User: What surface does the binder cover on this target, a Rap1a immunity protein domain-containing protein from an Acetobacteraceae bacterium?

Target sequence: MKFSIKKSVLLASLLPAACFFFSSPQASAQRISKINGETLNHLCSTPKQFPICDAYLSGVADSEVWAAKYDEKVTRQAVPEAFCVPPAQSLGQMRGLVSAWLKAHPETGKAPAGKAVYLALHGSYPCQGAAAEKPETEAQKAQ

Starting minibinder: HSRFDFFFNFAFGLGMIKTLAQYGMGKEEAIKQIEELAKEYSSEFDSPEDIEFLKEMATETIKEILSS

Predicted structure:
């Protein structure tokens, strides 16, 4: 008589171990980078979500500052920042400018939100000479 | 997967925490989270120069929180 049916209990105990890794650190990082410009525009247009919107914008703004510092350290050359947010700029003022830019540039809606914010800050906060990709095409040169 | 992308993610996290400190997280909790984040990211690097730069980023962010 074969009571080998009880050995299937041991096989069942091995299978659950593989299911514990559905939530990996890579999934969390993917979720942060998965926010697109369209989703960010919604967050930045919804007053209850303003703390999250402002945190995201500040994260991108501060990371550009650090990226320029890191590049300068590595290359031993001054590296200009892609945008220059004034120290007096409030979170609300920055949110307003970025939100307006995102609405004017719906083509960025499917891009990663970090890229969309980078472009919005680049367009909204030119540095002296930093916005000169093509001098002939600078619309805000008079600033 | 460049080293630049990894620093960007860390710097992004620092900027978010600093801003959330202004919205009600509080300075003490924000500093704790920054220290934990810096420890987490430092374990991913072997280069002393990169680890020192991560510490500089965290230190300067904490200074901004304390002075705000």
């Amino acid at each position: 008589m074969k009571f080998s049916i009880k050995k299937s209990v041991l096989l069942a105990s091995l299978l659950p171990a593989a299911c514990f890794f559905f939530s990996s650190p890579q999934a969390s990082a993917q979720r942060i980078s998965k926010i697109n410009g369209e989703t960010l525009n919604h967050l930045c247009s919804t007053p209850k979500q303003f703390p999250i919107c402002d945190a995201y914008l500040s994260g991108v703004a501060d990371s550009e500052v650090w990226a320029a510092k890191y590049d300068e350290k590595v290359t031993r050359q001054a590296v200009p920042e892609a945008f220059c947010v004034p120290p007096a700029q409030s979170l609300g003022q920055m949110r307003g400018l970025v939100s307006a830019w995102l609405k004017a540039h719906p083509e960025t809606g499917k891009a990663p939100a970090g890229k969309a914010v980078y472009l919005a800050l680049h367009g909204s906060y030119p540095c002296q000479g930093a916005a000169a990709e093509k001098p002939e095409t600078e619309a805000q040169k008079a600033q | 997967h460049s080293r630049f992308d990894f620093f960007f993610n860390f710097a992004f996290g620092l900027g978010m925490i600093k801003t959330l400190a202004q919205y009600g997280m509080g300075k003490e909790e924000a500093i704790k989270q920054i220290e934990e984040l810096a420890k987490e990211y430092s374990s991913e690097f072997d280069s002393p120069e990169d680890i020192e730069f991560l510490k500089e980023m965290a230190t300067e962010t904490i200074k901004e929180i304390l002075s705000s």

Model: It mainly covers a helical stretch from target Pro51 to Lys73, plus nearby Leu91. Small residues such as Ala55 and Gly59 lie among acidic side chains and the aromatic rings of Trp66 and Tyr70. The 68-residue binder meets this surface chiefly with its first and third helices. All structures and binding outcomes here come from computer prediction, not measurement.

User: What does G15D do in the binder's first helix?

Model: It is predicted to bind much more weakly than the starting design. Binder Gly15 just grazes target Ala55, Ser58, Gly59 and Asp62, and with aspartate there, no reliable binding pose emerges. There is probably little room for a side chain, especially an acidic one beside Asp62. The starting design remains the current lead.

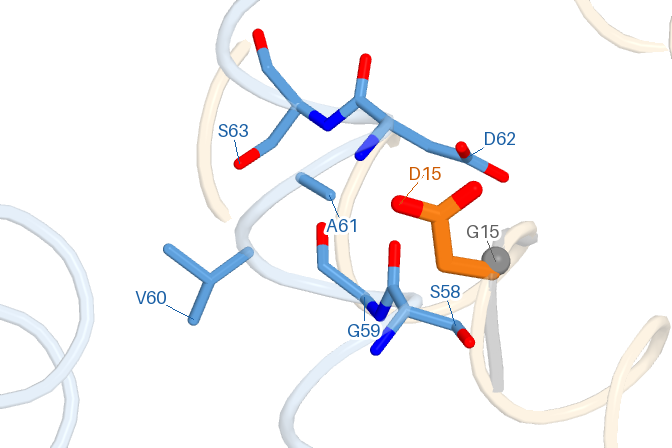
G15D laid onto the earlier pose near target Ser58, Gly59 and Asp62, with the old side chain gray, the new one orange and target residues blue. The close-ups each come from a single predicted structure, whose polar contacts are dashed; the text counts only contacts that most of the models share.

User: And T19M, one turn along?

Model: Predicted affinity decreases sharply. Binder Thr19 rests against target Asp54, Ala55 and Leu91 and hydrogen-bonds to Ser58. Methionine touches all four, but the hydrogen bond disappears and the binder shifts. The site seems to suit a short side chain with a hydroxyl.

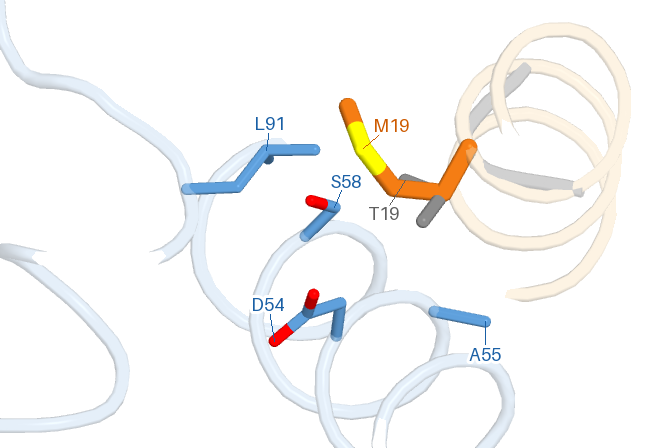
T19M with target Asp54, Ala55, Ser58 and Leu91.

User: How does F53Y fare in the third helix?

Model: This mutant is predicted to bind more weakly. Binder Phe53 nestles among target Trp66, Lys69, Tyr70 and Lys73. Tyrosine adds hydrogen bonds to the backbone of Trp66 and Tyr70, but loses Lys69 as the pose moves. Those bonds may not repay the cost of burying a hydroxyl.

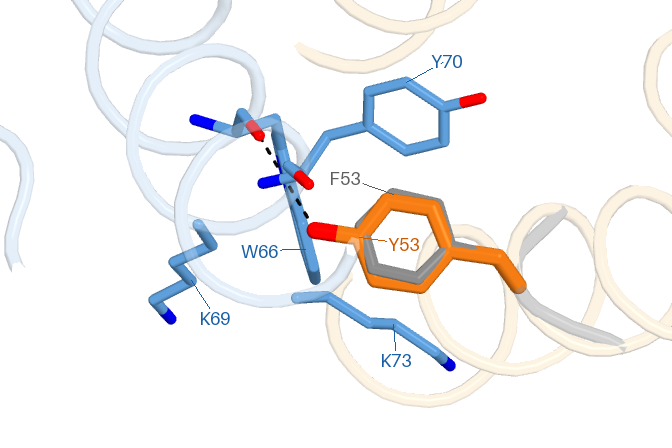
F53Y among target Trp66, Lys69, Tyr70 and Lys73.

User: What about F4D, near the binder's N-terminus?

Model: It is predicted to be harmless, though no improvement. Binder Phe4 only brushes target Asp71, and aspartate finds no lasting partner in the shifted pose. The ring apparently contributes little in this design, and the current lead stands.

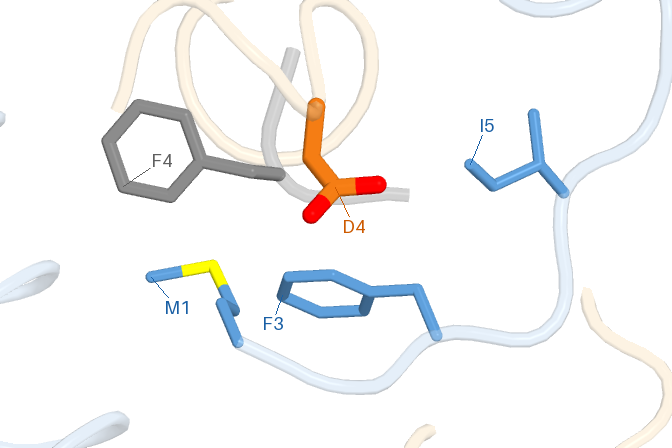
F4D with target Met1, Phe3 and Ile5.

User: Does E56L change anything in the third helix?

Model: Predicted affinity stays about level. Binder Glu56 has glancing contact with target Trp66 and Lys73, and leucine merely skims Trp66. The position may be too peripheral for a hydrophobic side chain to bury much surface.

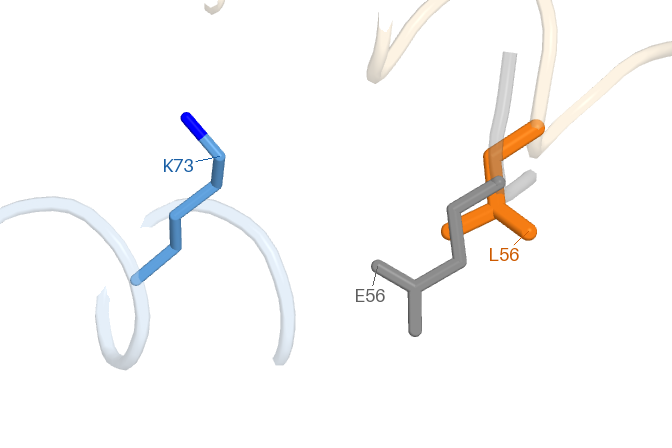
E56L beside target Lys73.

User: What happens with Y23W, in the loop after the first helix?

Model: The mutation is predicted to be very harmful. Binder Tyr23 lies against target Pro51, Asp54 and Leu91 and hydrogen-bonds to Asp54. Tryptophan also bonds to Asp54 and still meets Pro51, but trades Leu91 for Phe50 as the binder moves. Ring shape therefore seems to matter, beyond the hydrogen bond alone.

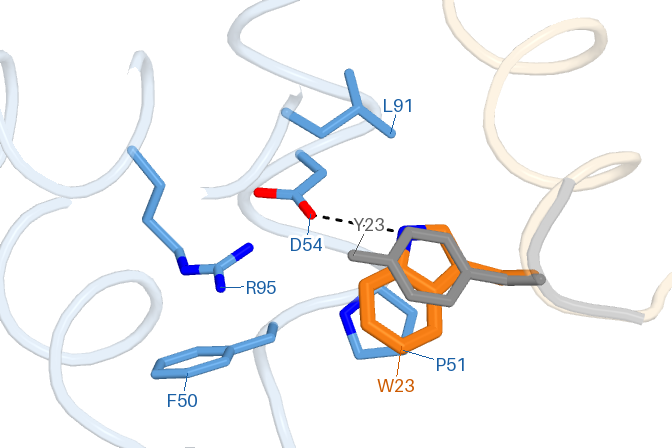
Y23W with target Phe50, Pro51, Asp54, Leu91 and Arg95.

User: And reversing a charge with E56R?

Model: Predicted binding is essentially unchanged. The faint contacts of binder Glu56 with target Trp66 and Lys73 give way to an arginine close to target Lys69. These like charges carry no evident cost, perhaps because flexible side chains at an edge can move apart.

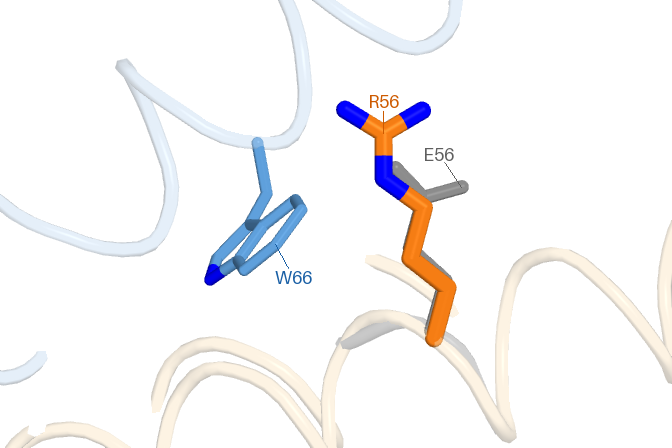
E56R near target Trp66.

User: What does F53I do?

Model: It is predicted to bind far more weakly. Of the target residues around binder Phe53, isoleucine keeps only Tyr70, giving up Trp66, Lys69 and Lys73. Binder Arg3 gains a hydrogen bond to Tyr70 in the altered pose, without making up the loss. A shorter, branched side chain probably cannot fill the space the flat ring occupies.

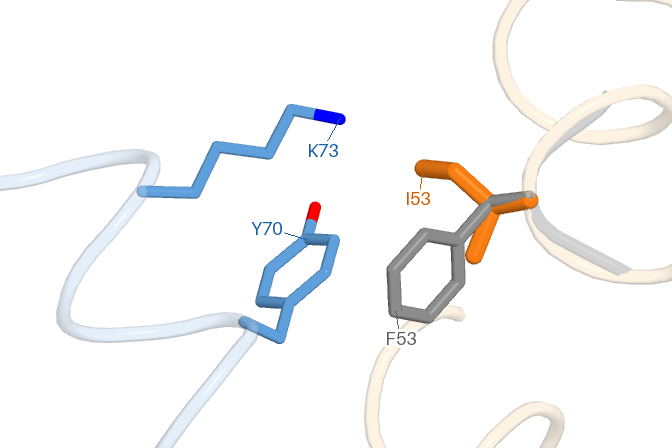
F53I with target Tyr70 and Lys73.

User: How about F8K, in the first helix?

Model: Predicted affinity increases. Binder Phe8 leans on target Ser63, whereas lysine, in an adjusted pose, lies along Ala67 and forms a salt bridge with Glu64. This partly polar patch plausibly prefers a side chain offering both a hydrocarbon stem and a positive tip. F8K is carried forward in the current lead.

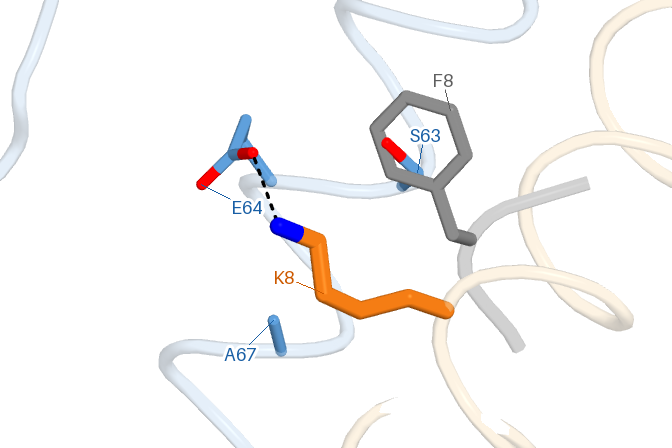
F8K with target Ser63, Glu64 and Ala67.

User: On that background, what does G15S do?

Model: A large decrease in affinity is predicted. Where binder Gly15 makes only light contact, serine presses on target Ser58 and Asp62, hydrogen-bonding to Asp62 and the backbone of Ser58 and Gly59. But the binder shifts: although its Glu56 gains Trp66, its Phe12, Thr19 and Leu20 lose Val60, Leu91 and Ala55, respectively. Together with G15D, this suggests that even a small side chain pries the helices apart.

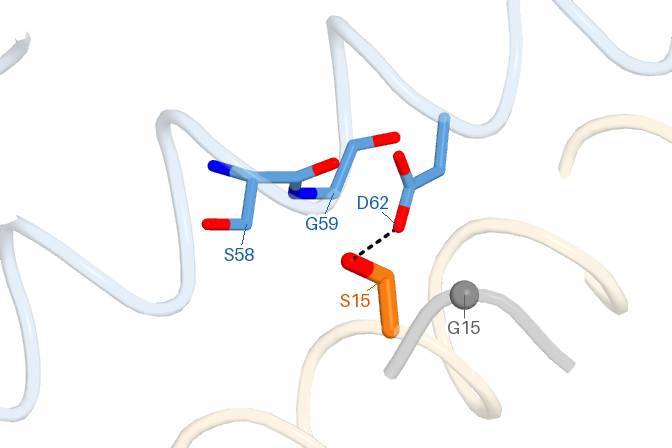
G15S against target Ser58, Gly59 and Asp62.

User: And L20F, toward the end of the first helix?

Model: It is predicted to be neutral. Binder Leu20 contacts target Pro51 and Ala55, and phenylalanine keeps Ala55 while exchanging Pro51 for Ile52. One hydrophobic contact seems to stand in for another, so the current lead keeps leucine.

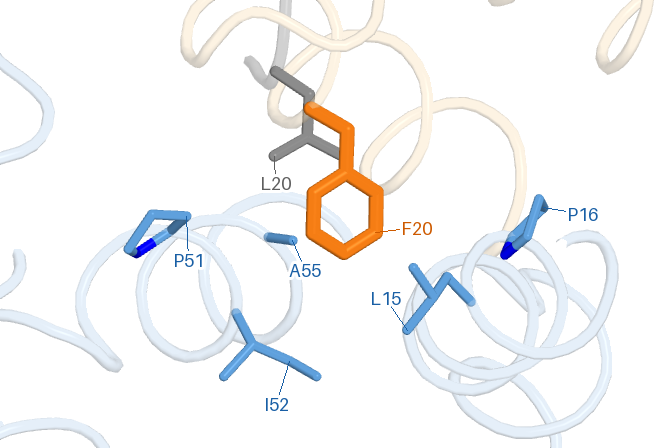
L20F with target Pro51, Ile52 and Ala55.

User: What is the effect of K8P?

Model: The mutant is predicted to bind more weakly than the current lead. Binder Lys8's salt bridge to target Glu64 and contact with Ala67 vanish, leaving proline just skirting Ser63. Binder Phe4 also loses Ala67. Proline lacks a backbone NH, so it may distort the helix as well as removing the charge.

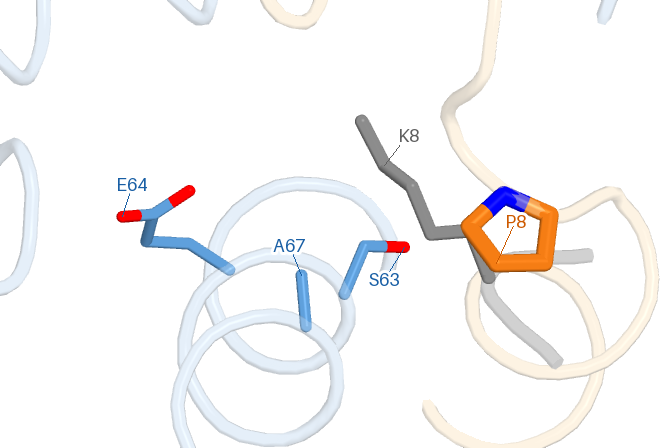
K8P with target Ser63, Glu64 and Ala67.

User: What about T19F?

Model: Much weaker binding is predicted. Phenylalanine retains threonine's contacts with target Asp54, Ala55 and Leu91 and adds Pro51, but cannot hydrogen-bond to Ser58. Binder Tyr23 also loses Leu91 and both its packing and hydrogen bond with Asp54. The bulky ring appears to crowd out its neighbour.

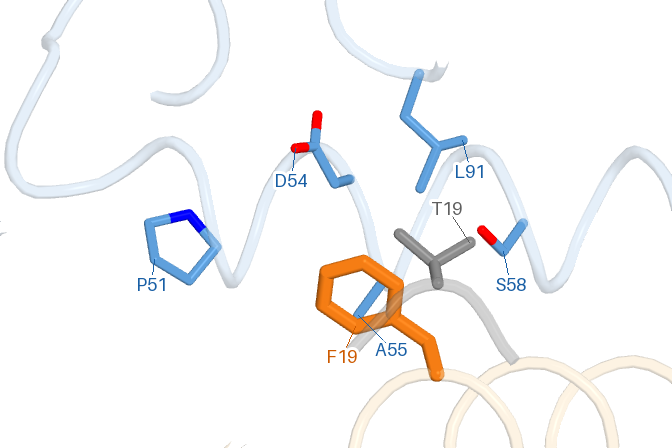
T19F with target Pro51, Asp54, Ala55, Ser58 and Leu91.

User: And T19L?

Model: Predicted affinity decreases steeply. Leucine touches target Asp54, Ala55, Ser58 and Leu91 but lacks threonine's hydrogen bond to Ser58, and a new backbone bond from binder Gly15 to Ser58 does not compensate. Methionine, phenylalanine and leucine are all larger than threonine and lack its hydroxyl, so either difference could be responsible.

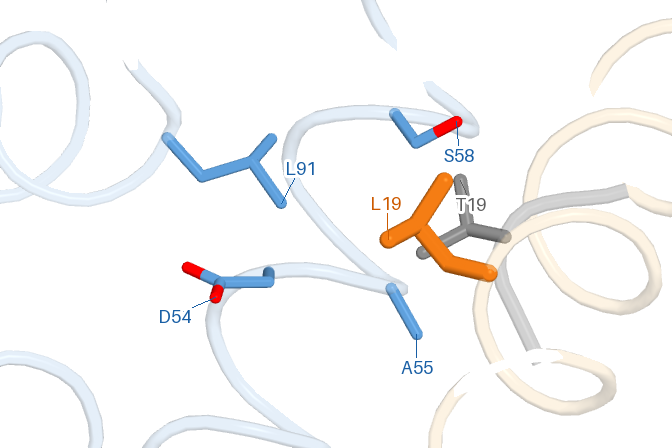
T19L with target Asp54, Ala55, Ser58 and Leu91.

User: How does Y23N turn out?

Model: It is predicted to be strongly harmful. Asparagine scarcely reaches target Pro51 and Leu91 and loses tyrosine's hold on Asp54, while binder Thr19 slips off Leu91. The side chain is probably too short to replace either the ring's packing or its hydroxyl.

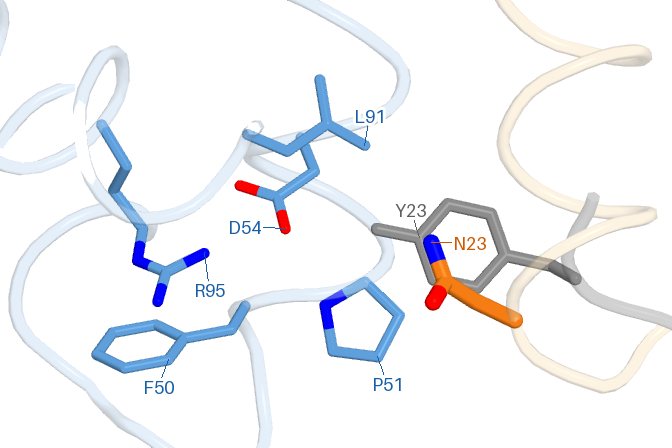
Y23N near target Pro51, Asp54 and Leu91.

User: What does Y23E do at the same position?

Model: This mutant is predicted to bind more weakly. Glutamate keeps target Pro51, loses Leu91, and puts a negative charge beside Asp54 in place of a hydrogen bond. Elsewhere, binder Thr19 settles against Ser58, and binder Asp50 loses its hydrogen bond to Tyr70. Repulsion and the missing ring may both contribute, though the contacts don't explain why the loss is milder than with tryptophan or asparagine.

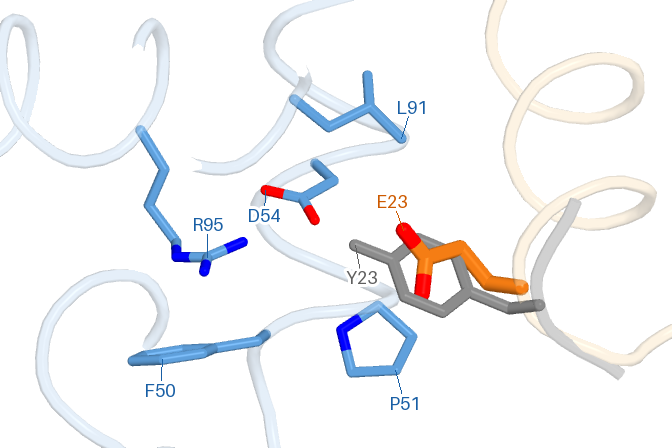
Y23E near target Pro51, Asp54 and Leu91.

User: What about E40Y, in the second helix?

Model: Predicted affinity hardly moves. Binder Glu40 has no consistent contact with the target, and tyrosine only grazes target Gln26. The position seems too far from the main interface to matter, and the current lead stays as it is.

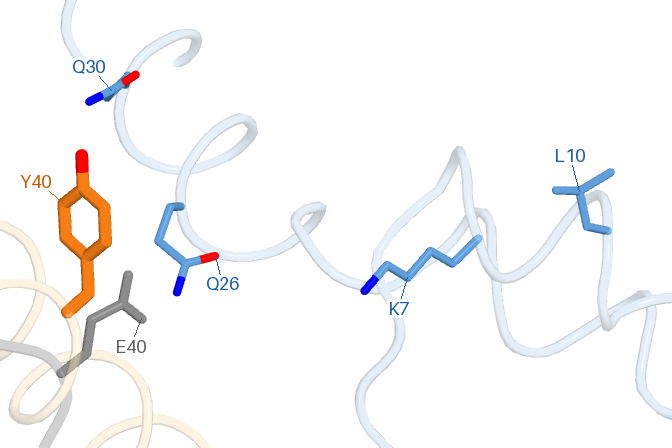
E40Y with target Lys7, Leu10, Gln26 and Gln30.

User: How does F4R compare with the current lead?

Model: It is predicted to bind more tightly. With Lys8 present, binder Phe4 lies against target Ala67, Tyr70 and Asp71. Arginine keeps the latter two and adds a salt bridge to Asp71, a likely source of the gain. As the pose adjusts, binder Arg3 picks up Tyr70 and Glu56 picks up Trp66, while Lys8 loses its bridge to Glu64, Asp50 its hydrogen bond to Tyr70, and Phe53 its contact with Lys73. F4R joins F8K in the current lead.

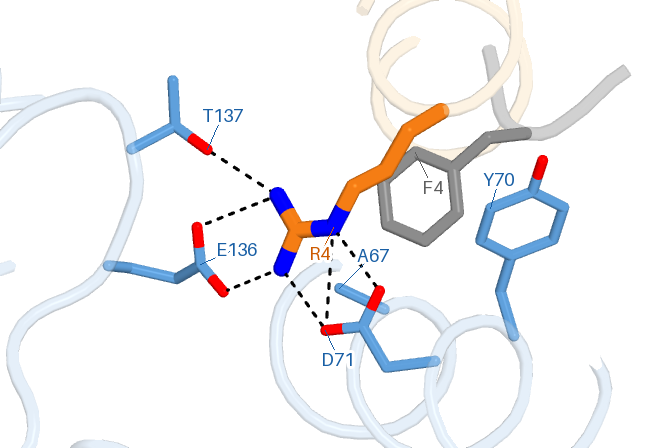
F4R with target Ala67, Tyr70 and Asp71.

User: And Q22R, at the far end of the first helix?

Model: No clear change in affinity is predicted. Binder Gln22 brushes target Leu91, and arginine rests on it more fully. Binder Phe53 regains Lys73, but Arg3 loses Tyr70. These small exchanges may cancel, and the mutation is not carried forward.

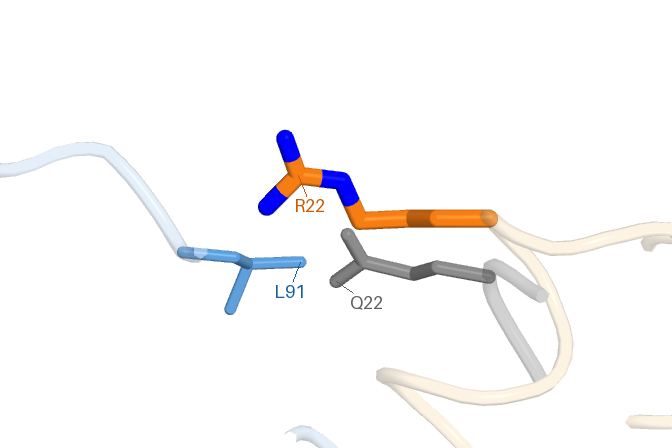
Q22R beside target Leu91.

User: Which design comes out best overall?

Model: The starting design with F8K and F4R, which is predicted to bind much more tightly than the original and has a confidently modelled interface.

Its sequence is: HSRRDFFKNFAFGLGMIKTLAQYGMGKEEAIKQIEELAKEYSSEFDSPEDIEFLKEMATETIKEILSS

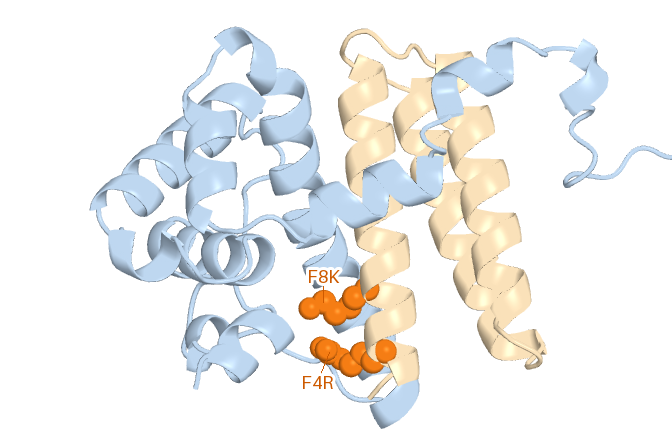
The whole final complex, with the target pale blue, the binder pale orange and the side chains that differ from the start as orange spheres.

User: So what does this target want from a binder?

Model: The predictions favor a closely fitting helix with glycine at binder position 15, facing target Ser58 and Gly59. They favor threonine at 19, hydrogen-bonded to Ser58, and tyrosine at 23, spanning Pro51, Asp54 and Leu91. At 53 they favor phenylalanine, set against Trp66, Lys69 and Tyr70.

Binder Phe7, Ala11, Phe12, Met16, Met57 and Glu60 add packing, and Lys18 pairs with target Asp62, though none of these is tested by mutation.

The predicted gains come from long, positive side chains early in the first helix. Binder Arg4 pairs with target Asp71. Binder Lys8 ends up against Ser63 and Ala67, with a hydrogen bond to Tyr118 and a salt bridge to Glu138, so its acidic partner varies with the pose. Positions 20, 22, 40 and 56 tolerate the substitutions tried, without benefit.

The predictions argue against adding a side chain at 15, larger hydrophobic residues at 19, replacing the rings at 23 or 53, and proline at 8. Extra hydrogen bonds are not expected to help if making them disturbs the surrounding fit.